Engineer: The target is the lysozyme inhibitor LprI-like N-terminal domain-containing protein from Bosea, possibly just one domain of it: MRKATICLGVMAVLAGAAQPGAAQPGTLEENFSPTYQKCMEASGGVTVAMLDCGAAEYRTLDAELNAAYRGASANLTPDQRNLLRNTQRAWLAHRDATCSFMTGLRDRGTMASLSDQSCLLKATAERTKWLKDLSPP

The starting design is an 85-residue minibinder: MSAADRRAQRRLIIDTLDPILYSAPEPSPEIDELWMALHSVIMRARYDPDLDGLLDRLEAVARDNPDTEAGQRVAALVERARAIR

Structure prediction before any mutation:
Amino acid sequence: MRKATICLGVMAVLAGAAQPGAAQPGTLEENFSPTYQKCMEASGGVTVAMLDCGAAEYRTLDAELNAAYRGASANLTPDQRNLLRNTQRAWLAHRDATCSFMTGLRDRGTMASLSDQSCLLKATAERTKWLKDLSPP
Amino acid sequence: MSAADRRAQRRLIIDTLDPILYSAPEPSPEIDELWMALHSVIMRARYDPDLDGLLDRLEAVARDNPDTEAGQRVAALVERARAIR
Repeated sequence: MRKATICLGVMAVLAGAAQPGAAQPGTLEENFSPTYQKCMEASGGVTVAMLDCGAAEYRTLDAELNAAYRGASANLTPDQRNLLRNTQRAWLAHRDATCSFMTGLRDRGTMASLSDQSCLLKATAERTKWLKDLSPP
Repeated sequence: MSAADRRAQRRLIIDTLDPILYSAPEPSPEIDELWMALHSVIMRARYDPDLDGLLDRLEAVARDNPDTEAGQRVAALVERARAIR
């Protein structure tokens, strides 16, 4: 009667060509389009102008999300398309609930609007990347 | 139009479209395009200041899908939303 007690293996980390810039936390996740960045710079920190920048960026990210969804759907069977639609539906509900919760914890007034918009932009950009990774060019 | 009227229009758009998106029938190219169009409007309805543009897009969707339950419900939504003044 033998028990194979397996000692914990050290996770083999490939020490290859990993570059610090390619793995830096937060840099790629927080970048939106160059147009958005220029719009925010021109806003001068005025809340209404910042919200307008976010609304325009949201239209862009929504179009990219839809294109990514179509790309992901194109190679799926009908049953797989139903599953993709179900996860997209669940993601939409989850995003809205999460952003509403996070905003309610942290901010009120016009800062709440900016926080909620930022949450929606980030979540939409992340979902778009997830969809694109299902259907590489 | 008042800010309260615009908030009421947004709520009506979201509350009407969400059940339609849940009840989509078996996928087909036509249903997928309808779903994508309605999904795009509901995603933007929360924060896009151009509600008149969103209603124009919904009217086009209804016009393109006149014999479906979804298209008929979208047509009714457009009428109701525009009646808020």

How does it sit?

Analyst: Every structure and binding effect here is computed, and none is measured. The binder lays its second helix across the target's helices. Binder Trp35, Met36, His39 and Met43 cover a patch that includes target Tyr58, Tyr69 and Leu92. Around them, binder Asp32, Glu33 and Asp48 form salt bridges with target Arg85, Arg70 and Arg59, respectively.

Engineer: If we introduce R46Y, should we expect the binder to improve?

Analyst: No, expect a decline. Binder Arg46, on helix 2, pairs with target Asp96. Tyrosine lacks the positive charge for that pairing, which may be why this candidate cannot be placed reliably.

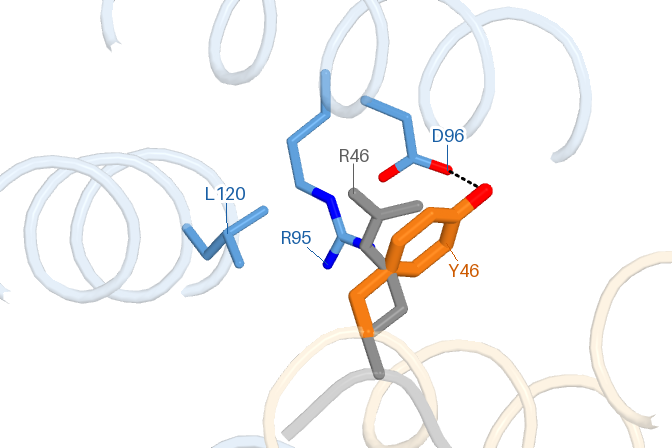
R46Y beside target Arg95, Asp96 and Leu120, with the old side chain gray, the new one orange and target residues blue. Throughout, dashed lines are the polar contacts of just the one model drawn; the text counts only contacts that most of the models share.

Engineer: Would E33M likely compromise the binder's hold?

Analyst: Unlikely; the predicted hold stays about the same. Methionine gives up helix 2's salt bridge to target Arg70 and finds no lasting partner, so that bridge appears dispensable. The starting design remains the parent sequence.

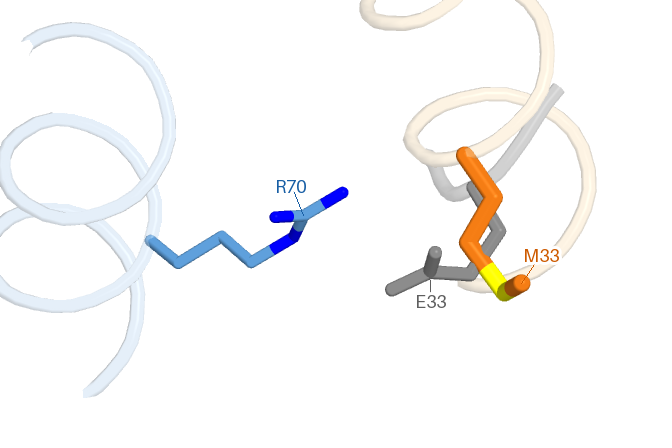
E33M beside target Arg70.

Engineer: How would you describe the impact of R11E?

Analyst: Positive, by the prediction. Neither side chain at this helix 1 position keeps contact with the target, though binder Tyr47 now meets target Leu51. Extra negative charge may suit this arginine-rich site, but no direct contact explains the gain. This candidate becomes the parent sequence.

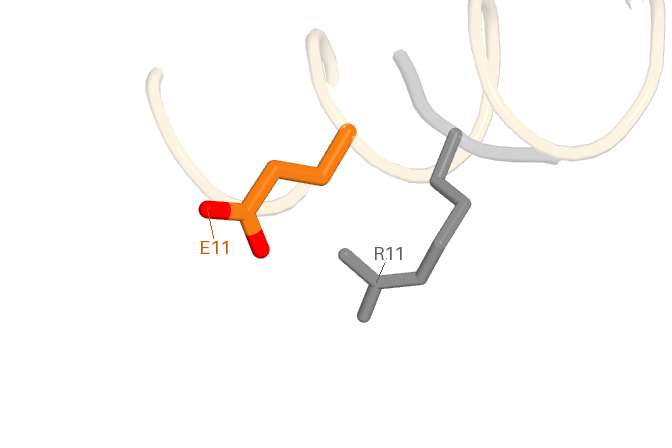
R11E, with no target residue close enough to draw.

Engineer: Which direction does binding move with Y22L?

Analyst: Downward, as modelled. Binder Tyr22, on helix 1, rests against target Ala93, whereas leucine only grazes target Arg89. Binder Tyr47 also shifts toward target Tyr58, losing its contact with target Leu51 and its hydrogen bond to target Asp116. The larger aromatic side chain may help seat the binder.

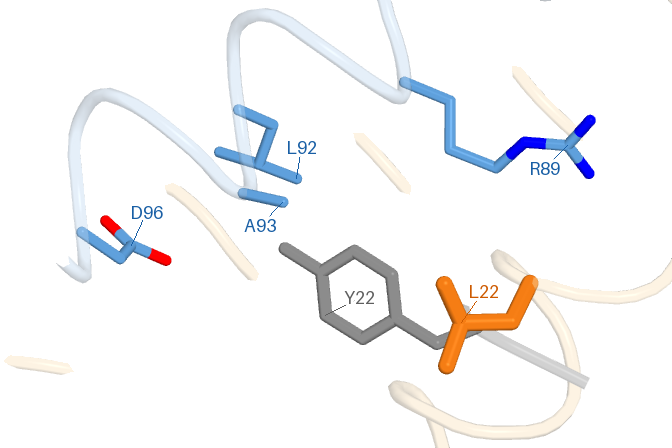
Y22L beside target Arg89, Leu92, Ala93 and Asp96.

Engineer: Should we expect an improvement from Y47F+D50E?

Analyst: No, a decline is expected. Binder Tyr47, on helix 2, hydrogen-bonds to target Asp116 and the backbone of target Ser113. Phenylalanine lies against target Tyr58, Gln117 and Leu120 but has no hydroxyl to offer. In the following loop, D50E drops a faint contact with target Arg59. The missing hydrogen bonds are a plausible cause, though the substitutions aren't separated.

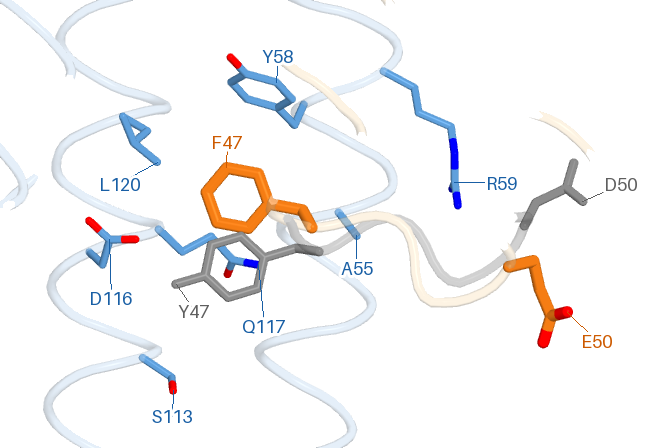
Y47F+D50E near target Tyr58, Arg59, Ser113, Asp116, Gln117 and Leu120.

Engineer: Is A37S likely to compromise the hold?

Analyst: Yes, it is predicted to loosen. Neither residue at this helix 2 position steadily touches the target, so local contacts don't explain it. Elsewhere, binder Arg46 loses the bridge it makes to target Asp116 in the parent sequence, and binder Tyr47 leaves target Leu51.

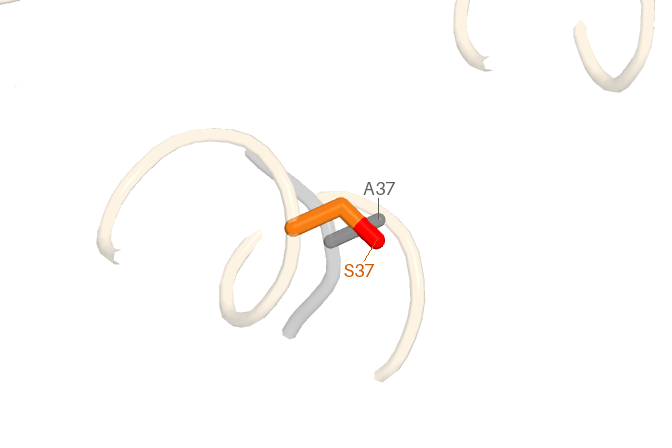
A37S, with no target residue close enough to draw.

Engineer: What impact does S40D+R44S have?

Analyst: Strongly negative, by the prediction, with no dependable placement. On helix 2, binder Ser40 hydrogen-bonds to target Asp62, and binder Arg44 lies along target Tyr58, Arg59 and Asp62, despite the like charge of the arginines. Aspartate could repel target Asp62, while the short serine could forfeit the packing.

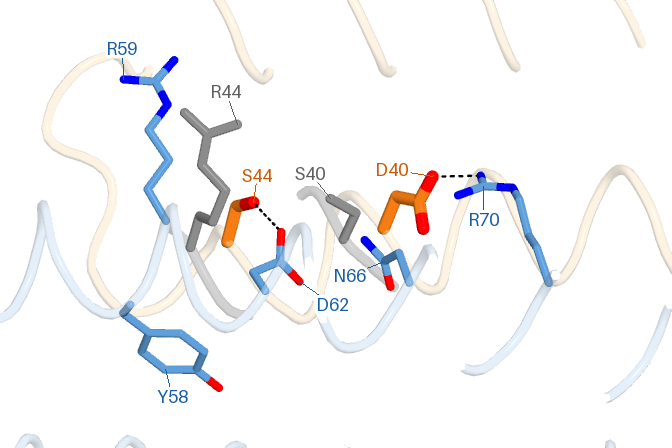
S40D+R44S near target Tyr58, Arg59, Asp62 and Asn66.

Engineer: Which way does binding move with Y22M+D32Y?

Analyst: Sharply downward in the model, and the bound arrangement becomes uncertain. The binder gives up both the ring against target Ala93 and the helix 2 acid paired with target Arg85. Either loss could matter.

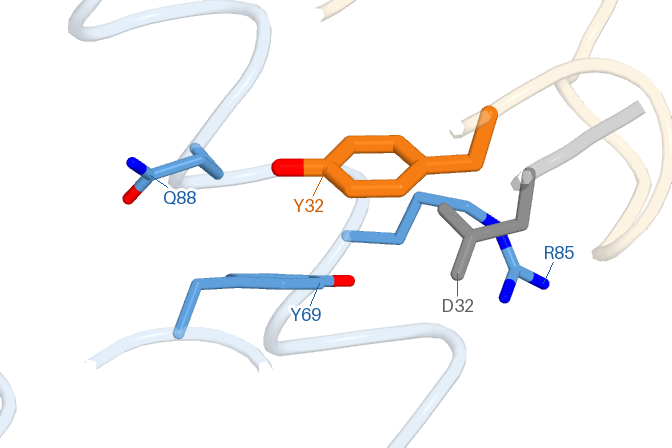
D32Y beside target Tyr69, Arg85 and Gln88.

Engineer: If we introduce H39Y+R46T, should the binder improve?

Analyst: No, expect a large decline, without a trustworthy fit. Binder His39, midway along helix 2, touches target Leu92, while binder Arg46 reaches target Asp116 and Leu120. Tyrosine may crowd the first site, and threonine cannot form a salt bridge at the second.

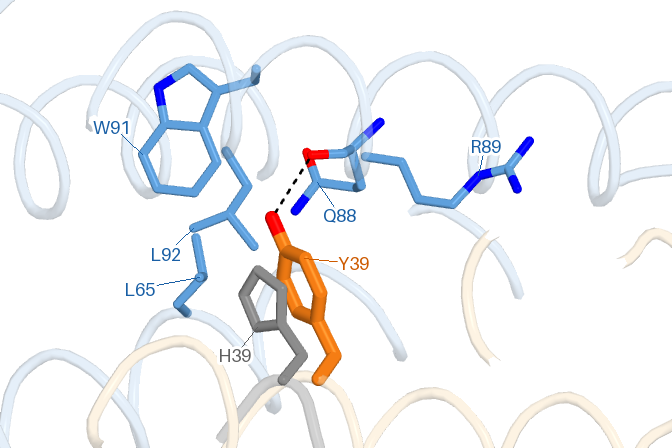
H39Y beside target Leu65, Gln88, Trp91 and Leu92.

Engineer: Would Y22M+A24R compromise the hold?

Analyst: Yes, severely, according to the prediction, which settles on no clear complex. Besides removing the ring of binder Tyr22, it puts a positive charge at a loop position that brushes target Arg89. Repulsion is possible, but its share is unknown.

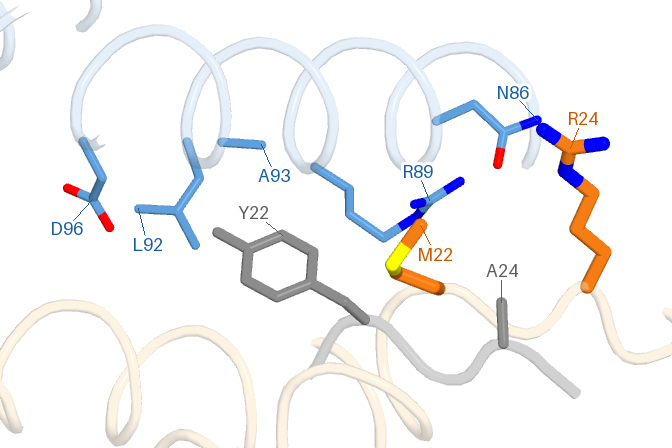
Y22M+A24R near target Arg89, Leu92, Ala93 and Asp96.

Engineer: How would you describe the impact of Y22A+M36S?

Analyst: Very negative, as computed, leaving the binder's position unresolved. Binder Met36, on helix 2, covers target Asn66 and Tyr69, and binder Tyr22 covers target Ala93. Shrinking both probably removes too much contact surface.

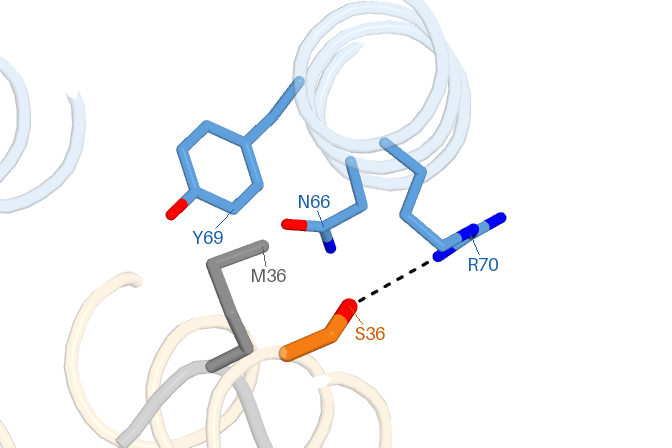
M36S beside target Asn66, Tyr69 and Arg70.

Engineer: Which direction does binding move with H39D?

Analyst: Upward, in the prediction. Aspartate keeps histidine's contact with target Leu92 and adds a salt bridge to target Arg95, while binder Ser40 gains a hydrogen bond to target Asn66. These gains seem to outweigh two like-charge approaches: binder Asp39 near target Asp62, and binder Asp18 near target Asp96. H39D joins R11E in the parent sequence.

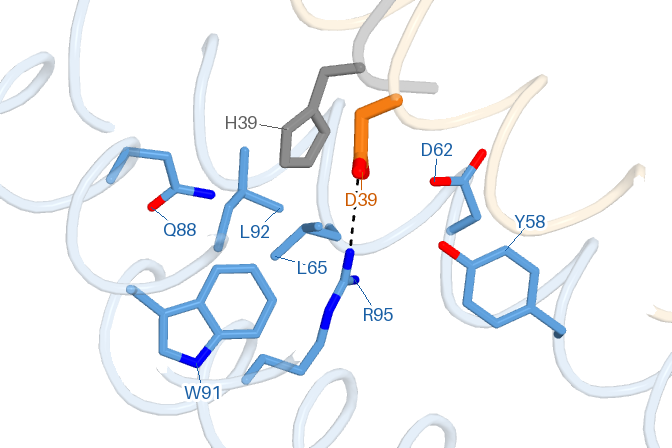
H39D beside target Asp62, Leu92 and Arg95.

Engineer: Should we expect P25E+A37S to improve the binder?

Analyst: No, expect no meaningful change. Binder Pro25, in the loop before helix 2, only skims target Arg89. Glutamate there makes no lasting contact, and binder position 37 still makes none. The parent sequence stays.

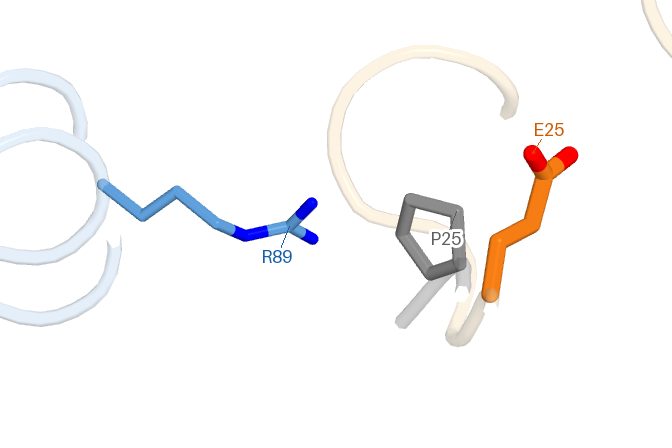
P25E near target Arg89.

Engineer: Would E33D+M36E likely compromise the hold?

Analyst: Yes, a large loss is predicted, with no reliable seating. Binder Glu33 bridges to target Arg70, and binder Met36 spans target Asn66, Tyr69 and Arg70. Since E33M is tolerated, putting a charge in place of the hydrophobic Met36 is the likelier problem, though that isn't isolated.

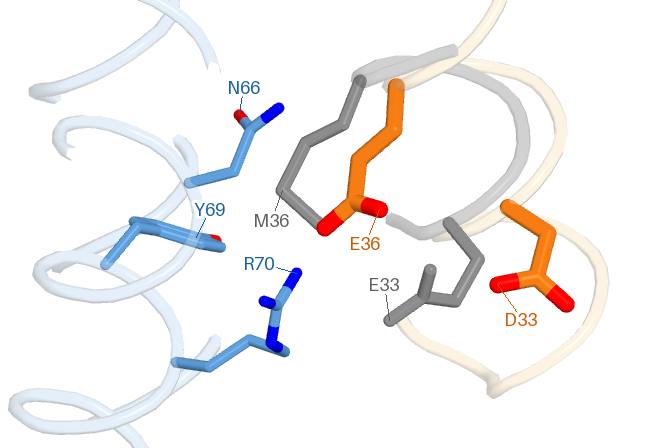
E33D+M36E beside target Asn66, Tyr69 and Arg70.

Engineer: What is the impact of P25E+A81V?

Analyst: Positive, as modelled. Glutamate again drops the light touch on target Arg89, and binder position 81, on helix 4, has no regular target partner before or after. Binder Leu21 gains a backbone hydrogen bond to target Arg89, while binder Pro27 leaves target Arg85. These contacts don't clearly explain the gain. Both substitutions enter the parent sequence.

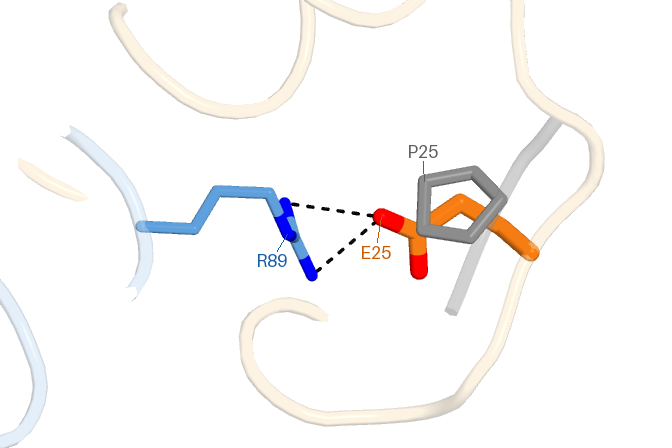
P25E near target Arg89.

Engineer: Which way does binding move with M43N+R46K?

Analyst: Upward, by the prediction. Binder Met43, on helix 2, touches target Tyr58, Arg95 and Leu120. Asparagine stays against the tyrosine and leucine and adds a hydrogen bond to the tyrosine. Binder Lys46 preserves the bridge to target Asp116, and binder Pro27 returns to target Arg85. Gaining a polar bond while retaining the charge may be the benefit, but credit belongs to the pair. Both are carried forward.

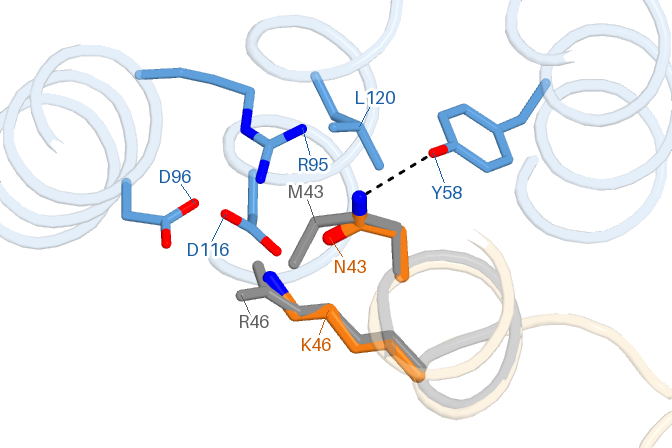
M43N+R46K beside target Tyr58, Arg95, Asp116 and Leu120.

Engineer: Which design is best overall?

Analyst: The one carrying R11E+P25E+H39D+M43N+R46K+A81V, predicted to bind far better than the start, with a confidently modelled interface: MSAADRRAQRELIIDTLDPILYSAEEPSPEIDELWMALDSVINRAKYDPDLDGLLDRLEAVARDNPDTEAGQRVAALVERVRAIR

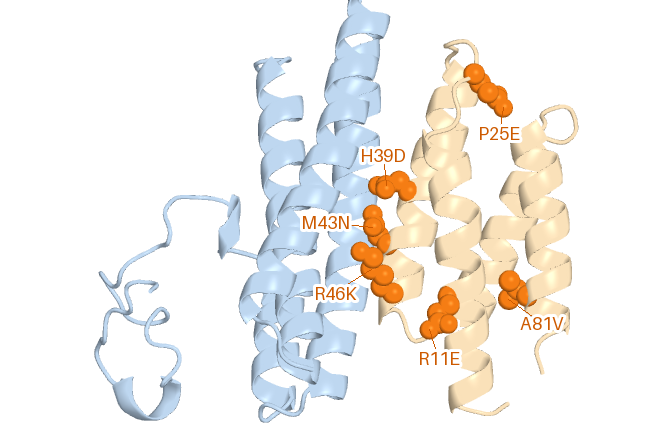
The final complex, with the target pale blue, the binder pale orange and side chains that differ from the start as orange spheres.

Engineer: What does this target want from a binder?

Analyst: The predictions favor a helix that combines hydrophobic packing with matched charges. Bulky binder Trp35 and Met36 cover the region around target Tyr69, supported by aromatic binder Tyr22, which ends up touching target Leu92 and hydrogen-bonding to target Asp96. Acids at binder positions 32, 39 and 48 meet target Arg85, Arg95 and Arg59, while a positive side chain at 46 meets target Asp116. Binder Ser40, Asn43 and Tyr47 supply hydrogen bonds to target Asp62, Tyr58 and Asp116, respectively. Binder Trp35 and Asp48 are never varied, so their roles rest on contacts alone.

The predictions disfavor losing the binder's ring at 22 or its positive charge at 46, and serine at 37 offers no gain. Paired substitutions also suggest, less firmly, avoiding tyrosine at 32 or 39, a small polar or acidic residue at 36, an acid at 40, a short side chain at 44 and removal of the hydroxyl at 47.